# A nanobody against a metal-binding protein from Alphaproteobacteria

The target is a metal-binding protein from Alphaproteobacteria, or possibly one domain of it: MAAPGVTVFVCVSCRDGGDADMRPGALLLEALRARLTERKLDIAVEPVECLAVCKRPATVAFAGDGKWTYVIGDLDGGVHVDELIDSAQSFAATDNGIVAWKDRPACFKKGVVSRTPPLR

The starting nanobody, numbered sequentially along its chain, is: EVQLVESGGGLVQAGGSLRLSCAASGRTSSIFPMGWFRQAPGKERTFVARILVTVGSTYYADSVKGRFTISRDNAKNTVYLQMNSLKPEDTAIYYCAALAKDSSGRWKTYWGQGTQVTVSS

Here is the predicted structure of the unmutated complex.
Amino acid sequence: MAAPGVTVFVCVSCRDGGDADMRPGALLLEALRARLTERKLDIAVEPVECLAVCKRPATVAFAGDGKWTYVIGDLDGGVHVDELIDSAQSFAATDNGIVAWKDRPACFKKGVVSRTPPLR
Amino acid sequence: EVQLVESGGGLVQAGGSLRLSCAASGRTSSIFPMGWFRQAPGKERTFVARILVTVGSTYYADSVKGRFTISRDNAKNTVYLQMNSLKPEDTAIYYCAALAKDSSGRWKTYWGQGTQVTVSS
């Protein structure tokens, strides 16, 4: 089986107000999975305890073998789900994870916290 | 800057049904989940159900699964709680809640005023 072109890691632990059962990252993960099923897309999405960006929830990371890793914050599951999926597809289609600026939706522009080179 | 208004509460006999409504107004485009909590006399407010308004995904407290159904009408910015097979222990004030970012970009829970549900035996 081939490795996925992208894995989207979603930080599920960060709080930003409200009751304990309404954490923005956990809700984003649920919304992503529901929307991927609805769109019949096979993108790997996995929870992660922390991406160390707890002041800018919700936060995800895009990762793939041989690709630059991007961390994106300030995500809103009520607004950004389709843009985030489109960004993940664009990332997956690259060899090195670098998506041209013109091909990035808004969530994949100012919200980028960091990018890290691949190990190889 | 999100306002929530509940309606549909009342008195009903055990085994009966009620439908609660929660209409959202103000800055509604940023609302992500909406849901219901309830507070019985002398007890803490507890979770009942919520819906992710953008994708329709639902989640229920164990005590209401199979009896309560949450749904949405996004054109009216309204969620509903259909409560069937009501029991006296369902008696509580029911509060609508929504999670959205405020004007500073921080997540905030917005609450309605509450609507009383009383289930008689």

All complexes described here are computer models, and the binding outcomes drawn from them are predictions, not measurements.

1. T54M, in CDR2 of the binder, is predicted to bind more tightly than the starting design. The threonine lies against the target's G78, whereas the methionine reaches V81 in a helix. A longer, flexible, nonpolar side chain probably finds a better partner in valine than threonine does in glycine. This variant becomes the parent, the design on which further mutations are made.

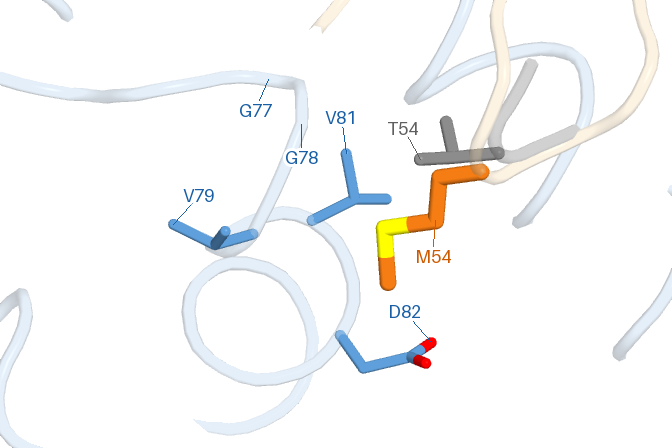
T54M near the target's G78, V79 and V81, with the old side chain in gray, the new one in orange and target residues in blue. In every panel, a dashed line is a polar contact in that particular model; the description keeps to bonds found in a majority of the models.

2. With R50N/L52R in CDR2 and L99F in CDR3, computed binding goes down sharply. In the parent, R50 forms a salt bridge with the target's E30, L52 rests on L27, E30 and A31, and L99 meets M22. The variant cannot be placed reliably, so its contacts are unknown. Losing the salt bridge, putting a charge on a largely nonpolar patch and adding bulk beside M22 could each contribute. The parent is kept.

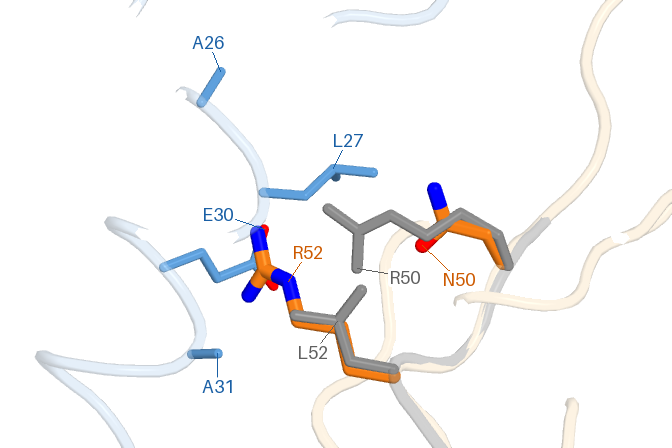
L52R and R50N, laid onto the parent's pose, beside the target's L27, E30 and A31.

3. K101Q, in CDR3, is predicted to bind far more weakly and is set aside. The lysine donates a hydrogen bond to the backbone of the target's D74, in a loop that also carries D76. Glutamine can donate hydrogen bonds too, but it is shorter and neutral, and the variant has no dependable binding mode. Reach and positive charge may both matter beside this acidic loop.

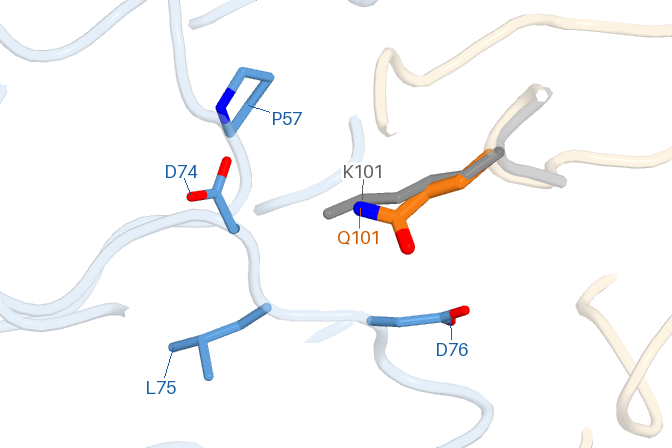
K101Q near the target's D74, L75 and D76.

4. T109Y, also in CDR3, sends computed binding steeply down. The threonine only grazes the target's D19 and M22, while the tyrosine presses against both. The added contact does not explain the loss, although a large ring may be awkward to accommodate against this loop. More contact need not mean a better interface, and T109 stays.

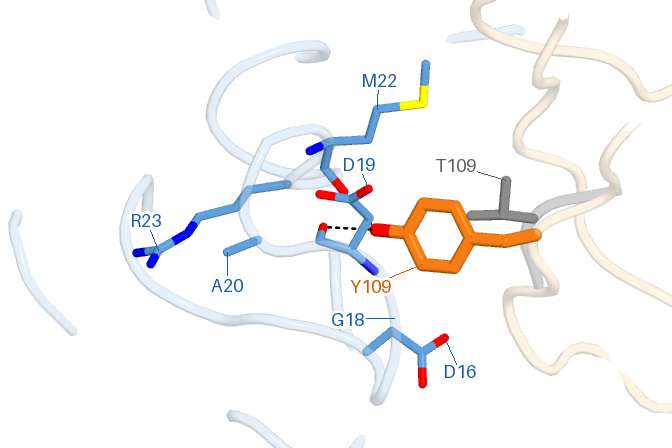
T109Y beside the target loop that carries D19 and M22.

5. The CDR2 variant L52S is predicted to bind much more weakly. The leucine covers L27, E30 and A31 on a target helix, and with serine the model settles on no clear arrangement. A small hydroxyl side chain presumably leaves this surface uncovered. Because the mutation stands alone, it points to a need for nonpolar bulk at position 52, and the leucine is retained.

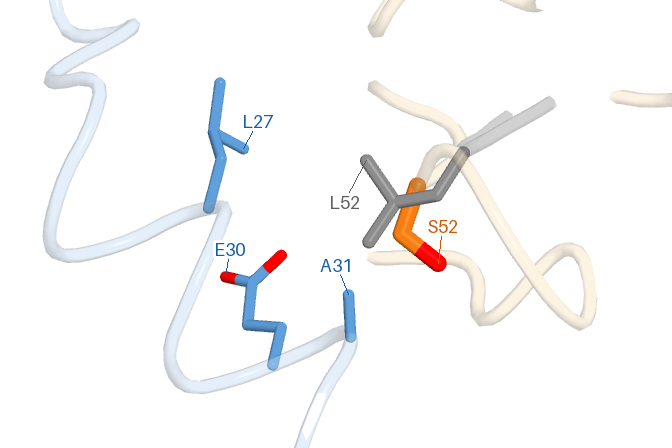
L52S facing the target's L27, E30 and A31.

6. For P33W, in CDR1, computed binding falls a long way. The compact proline sits against the target's L27, and the tryptophan variant yields no trustworthy complex. Tryptophan could in principle pair well with leucine, so the likely difficulty is a lack of room for its double ring. The parent is unchanged.

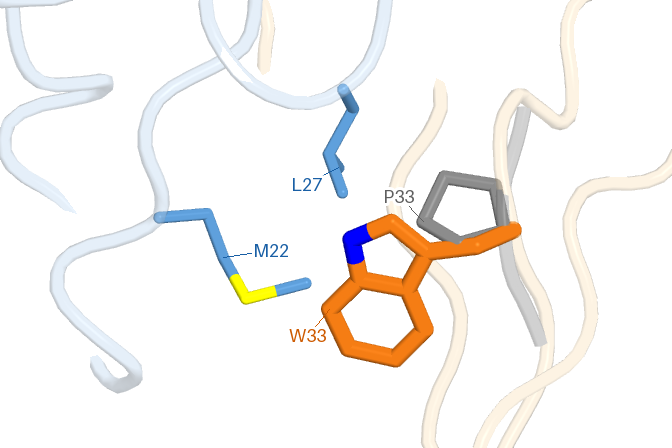
P33W, laid onto the parent's pose, near the target's M22 and L27.

7. S57N, in CDR2, is predicted to bind far more weakly and is dropped. Serine and asparagine both touch the target's E30 and hydrogen-bond to it. Elsewhere, the binder's R106 gains a salt bridge with the target's D16, and its W107 shifts from D16 to G17. These contacts give no clear reason for so large a loss, though the bigger amide may fit less comfortably against the helix.

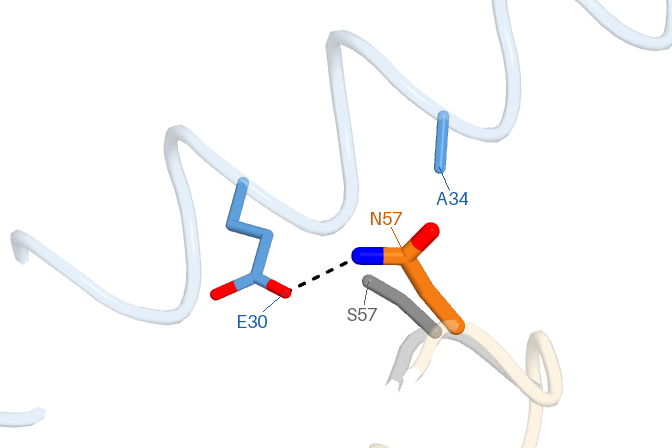
S57N beside the target's E30 and A34.

8. Combining I31D/F32V in CDR1 with T109V in CDR3 lowers computed binding greatly. In the parent, F32 spreads across the target's L27, L28, G77 and G78, while I31 brushes G78 and T109 brushes D19 and M22. No reliable complex emerges for the variant. Loss of the broad aromatic ring is a plausible cause, as is a new negative charge near an acidic loop, but the effects cannot be separated. None of the three is kept.

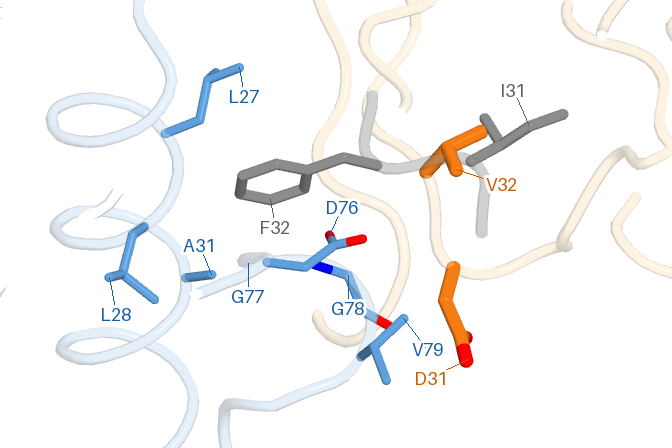
F32V and I31D near the target's L27, L28, G77 and G78.

9. S57K, in CDR2, is predicted to bind much more weakly. A lysine might be expected to turn the serine's hydrogen bond with the target's E30 into a salt bridge, yet the variant's position on the target is left uncertain. The binder's R50 already supplies a positive partner for E30. Taken with S57N, this suggests that position 57 needs a small side chain, and serine remains.

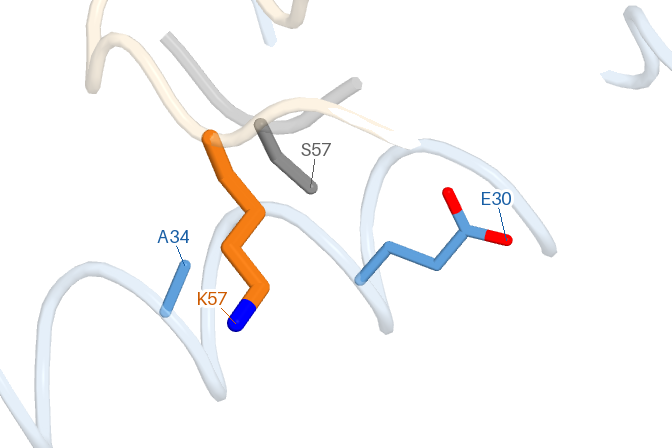
S57K near the target's E30 and A34.

10. With K101E, in CDR3, computed binding drops heavily. Glutamate cannot replace the lysine's hydrogen bond to the backbone of the target's D74, and it would bring negative charge toward D74 and D76. The model offers no firm placement in which to check this. Since neutral glutamine also fares badly, losing the lysine is probably costly even without repulsion, and K101 stays.

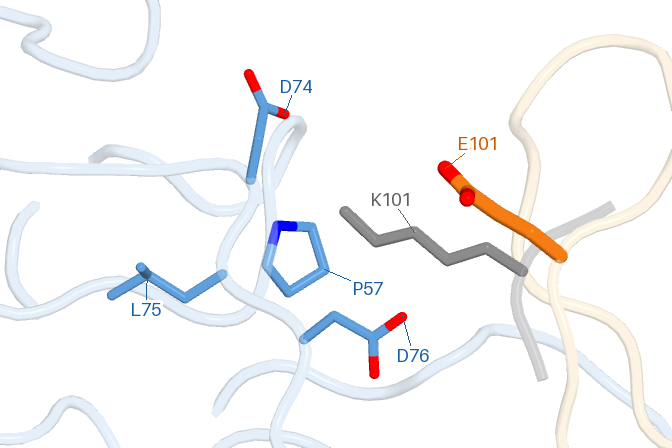
K101E, laid onto the parent's pose, beside the target's D74 and D76.

11. T109V alone, in CDR3, is predicted to bind more weakly and is not adopted. Valine keeps a light touch on the target's D19 but loses the one that threonine has on M22. The two side chains are similar in shape, so the hydroxyl may be useful beside this polar loop, although no hydrogen bond is seen. The loss is smaller than in variant 8, which implies that the CDR1 mutations add to the damage there.

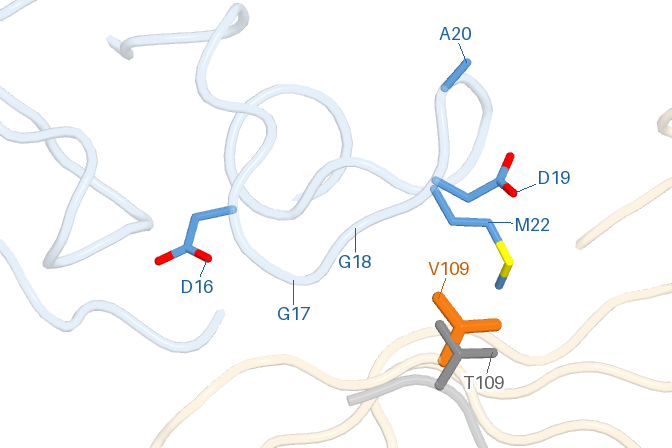
T109V next to the target's D19 and M22.

12. P33A, in CDR1, makes computed binding go up. The proline lies firmly against the target's L27, while alanine only skims L27 and M22. The gains appear nearby, where the binder's F32 reaches the target's P24 and its R50 reaches M22. The binder's W107 also moves from D16 to G17, as it does in variant 7. A smaller residue seems to let its neighbors settle closer, which fits the poor result with tryptophan. This variant is the new parent.

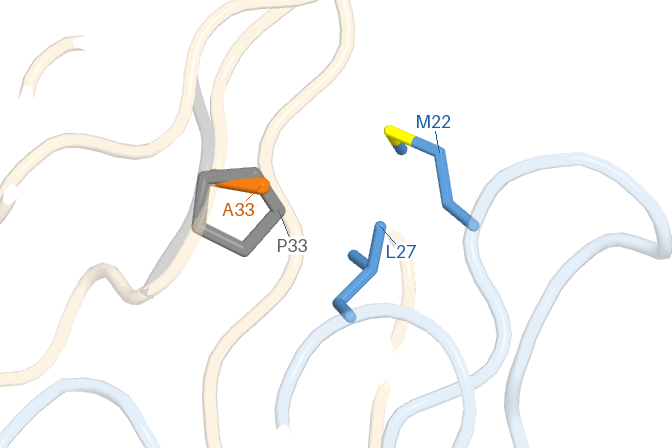
P33A facing the target's M22 and L27.

13. F32E in CDR1, together with A97L/T109K in CDR3, is predicted to bind more weakly. L97 makes fuller contact with the target's M22 than alanine does, K109 exchanges threonine's faint loop contacts for a salt bridge with D19, and the binder's M54 picks up G78. E32 still touches the target's L27 and G77 and hydrogen-bonds to the G77 backbone, but it gives up P24, L28 and G78 and sits close to the like-charged D76. The costs at position 32 may outweigh the gains, though no mutation is isolated. The parent stands.

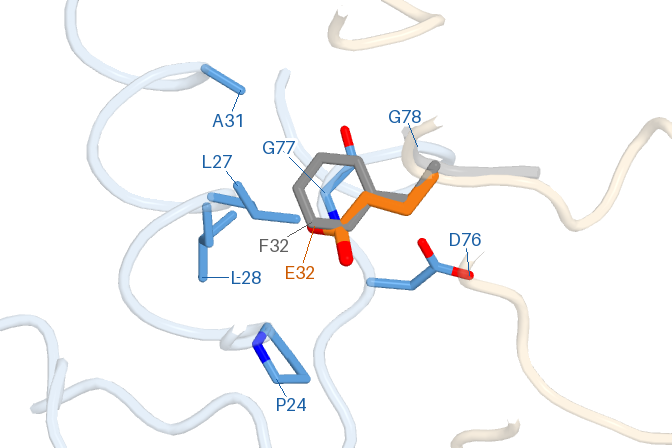
F32E among the target's P24, L27, L28, D76 and G77.

14. Computed binding goes far down with F32V/L52D/K101I, one mutation in each CDR, and the variant is discarded. It removes the ring that covers the target's P24, L27, L28, G77 and G78, replaces the leucine next to E30 with an acid, and takes away the hydrogen-bond donor for the D74 backbone. The resulting complex is too uncertain to interpret. Any of these changes could hurt, and single mutations have already shown positions 52 and 101 to be sensitive.

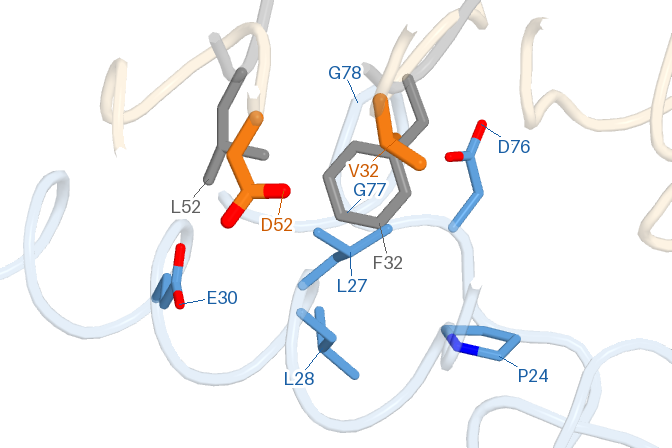
F32V and L52D near the target's L27, L28, E30 and G77.

15. S29V/L52I/W107F, again spanning the three CDRs, is predicted to bind more tightly and becomes the parent. Position 29 has no steady contact with the target before or after, and I52 covers L27, E30 and A31 just as leucine does. F107 keeps the tryptophan's contacts with P24 and D76 but loses G17 and P57, including the hydrogen bond to the P57 backbone. Instead it lies against D16 and hydrogen-bonds to it through its own backbone. The binder's M54, V55 and K101 gain the target's V79, R35 and D76 respectively, while its F32 loses G78. The smaller ring may allow closer seating, but the credit belongs to the three mutations together.

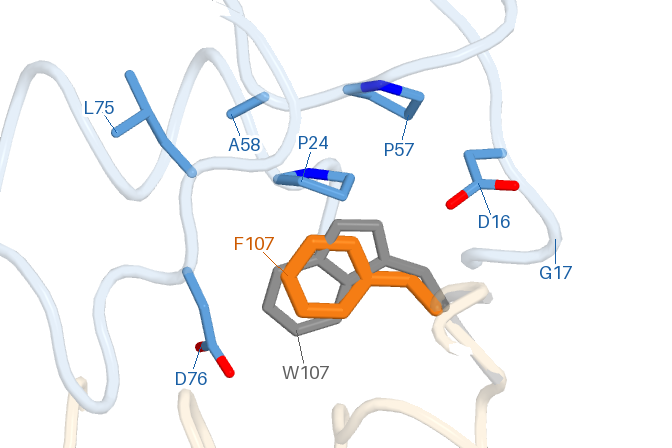
W107F among the target's D16, G17, P24, P57 and D76.

16. F107I, in CDR3, is predicted to bind far more weakly. Isoleucine still meets the target's P24 and D76, but both the contact and the hydrogen bond with D16 disappear. The binder's I52 loses the target's A31 and its M54 loses V79, while F37 in its framework gains M22. A short, branched side chain apparently cannot stand in for the flat ring, and the effect seems to spread to CDR2. Phenylalanine is kept.

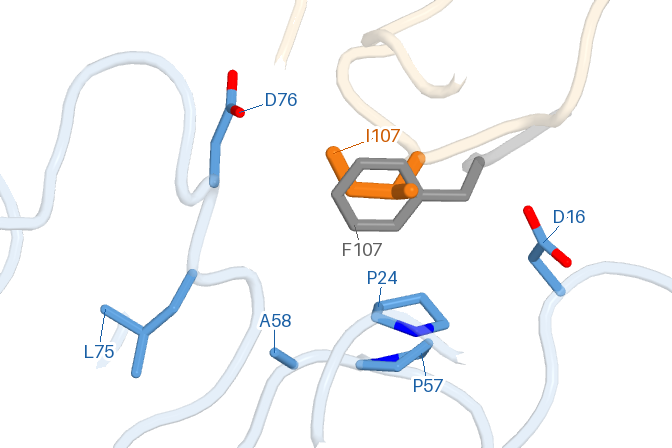
F107I near the target's D16, P24 and D76.

17. With F107M, in CDR3, computed binding goes down, though less than with isoleucine. Methionine likewise keeps the target's P24 and D76 and loses D16. The changes at the binder's I52, M54 and F37 recur, and its V55 also loses the target's R35. The contacts do not explain the milder penalty, although a longer, flexible chain may mimic the ring better. Both results suggest a preference for an aromatic residue, and the parent is retained.

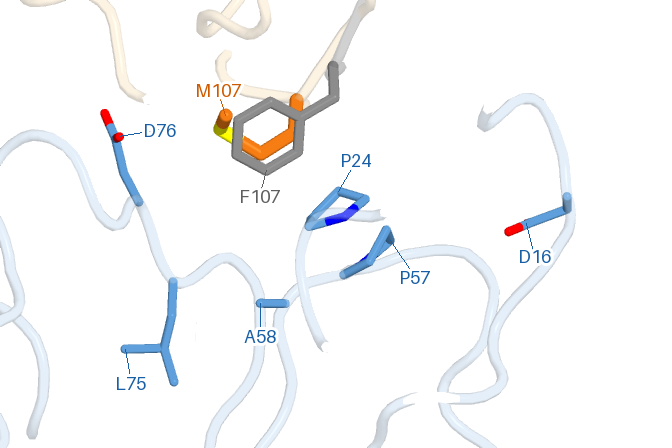
F107M near the target's D16, P24 and D76.

The best design overall is variant 15, which carries S29V/P33A/L52I/T54M/W107F. It is predicted to bind far more tightly than the starting nanobody, with a confidently modeled interface.

Its sequence is: EVQLVESGGGLVQAGGSLRLSCAASGRTVSIFAMGWFRQAPGKERTFVARIIVMVGSTYYADSVKGRFTISRDNAKNTVYLQMNSLKPEDTAIYYCAALAKDSSGRFKTYWGQGTQVTVSS

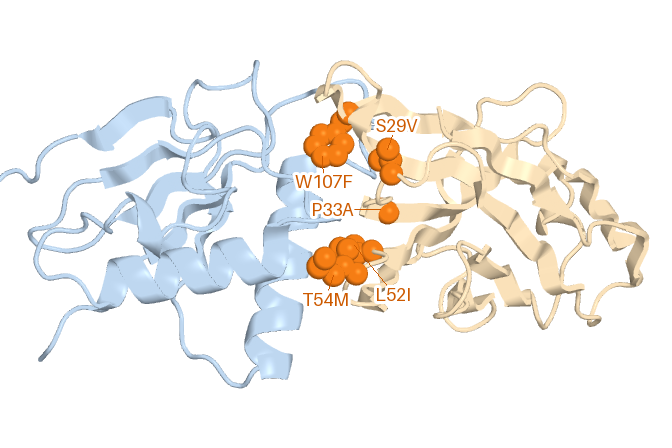
The final complex, with the target in pale blue, the binder in pale orange and the side chains that differ from the start as orange spheres.

The predictions favor a binder that covers the target's helical surface with nonpolar side chains. Binder F32 lies over P24, L27, L28 and G77, a leucine or isoleucine at position 52 covers L27, E30 and A31, and M54 reaches V79 and V81. Binder V55 extends this patch to A31, A34 and R35, and L99 meets M22 and P24. The target's acidic regions take specific partners: R50 and a small S57 for E30, K101 for the D74 backbone and D76, and an aromatic residue at position 107 among D16, P24 and D76.

The models also favor a small residue at binder position 33 and threonine at 109. They weigh against bulk at 33 or 109, larger side chains at 57, serine at 52, loss of the lysine at 101 and nonaromatic replacements at 107. Less certainly, because the evidence comes from combined mutations, they discourage removing F32 or R50 and placing negative charge near the target's E30 or D76.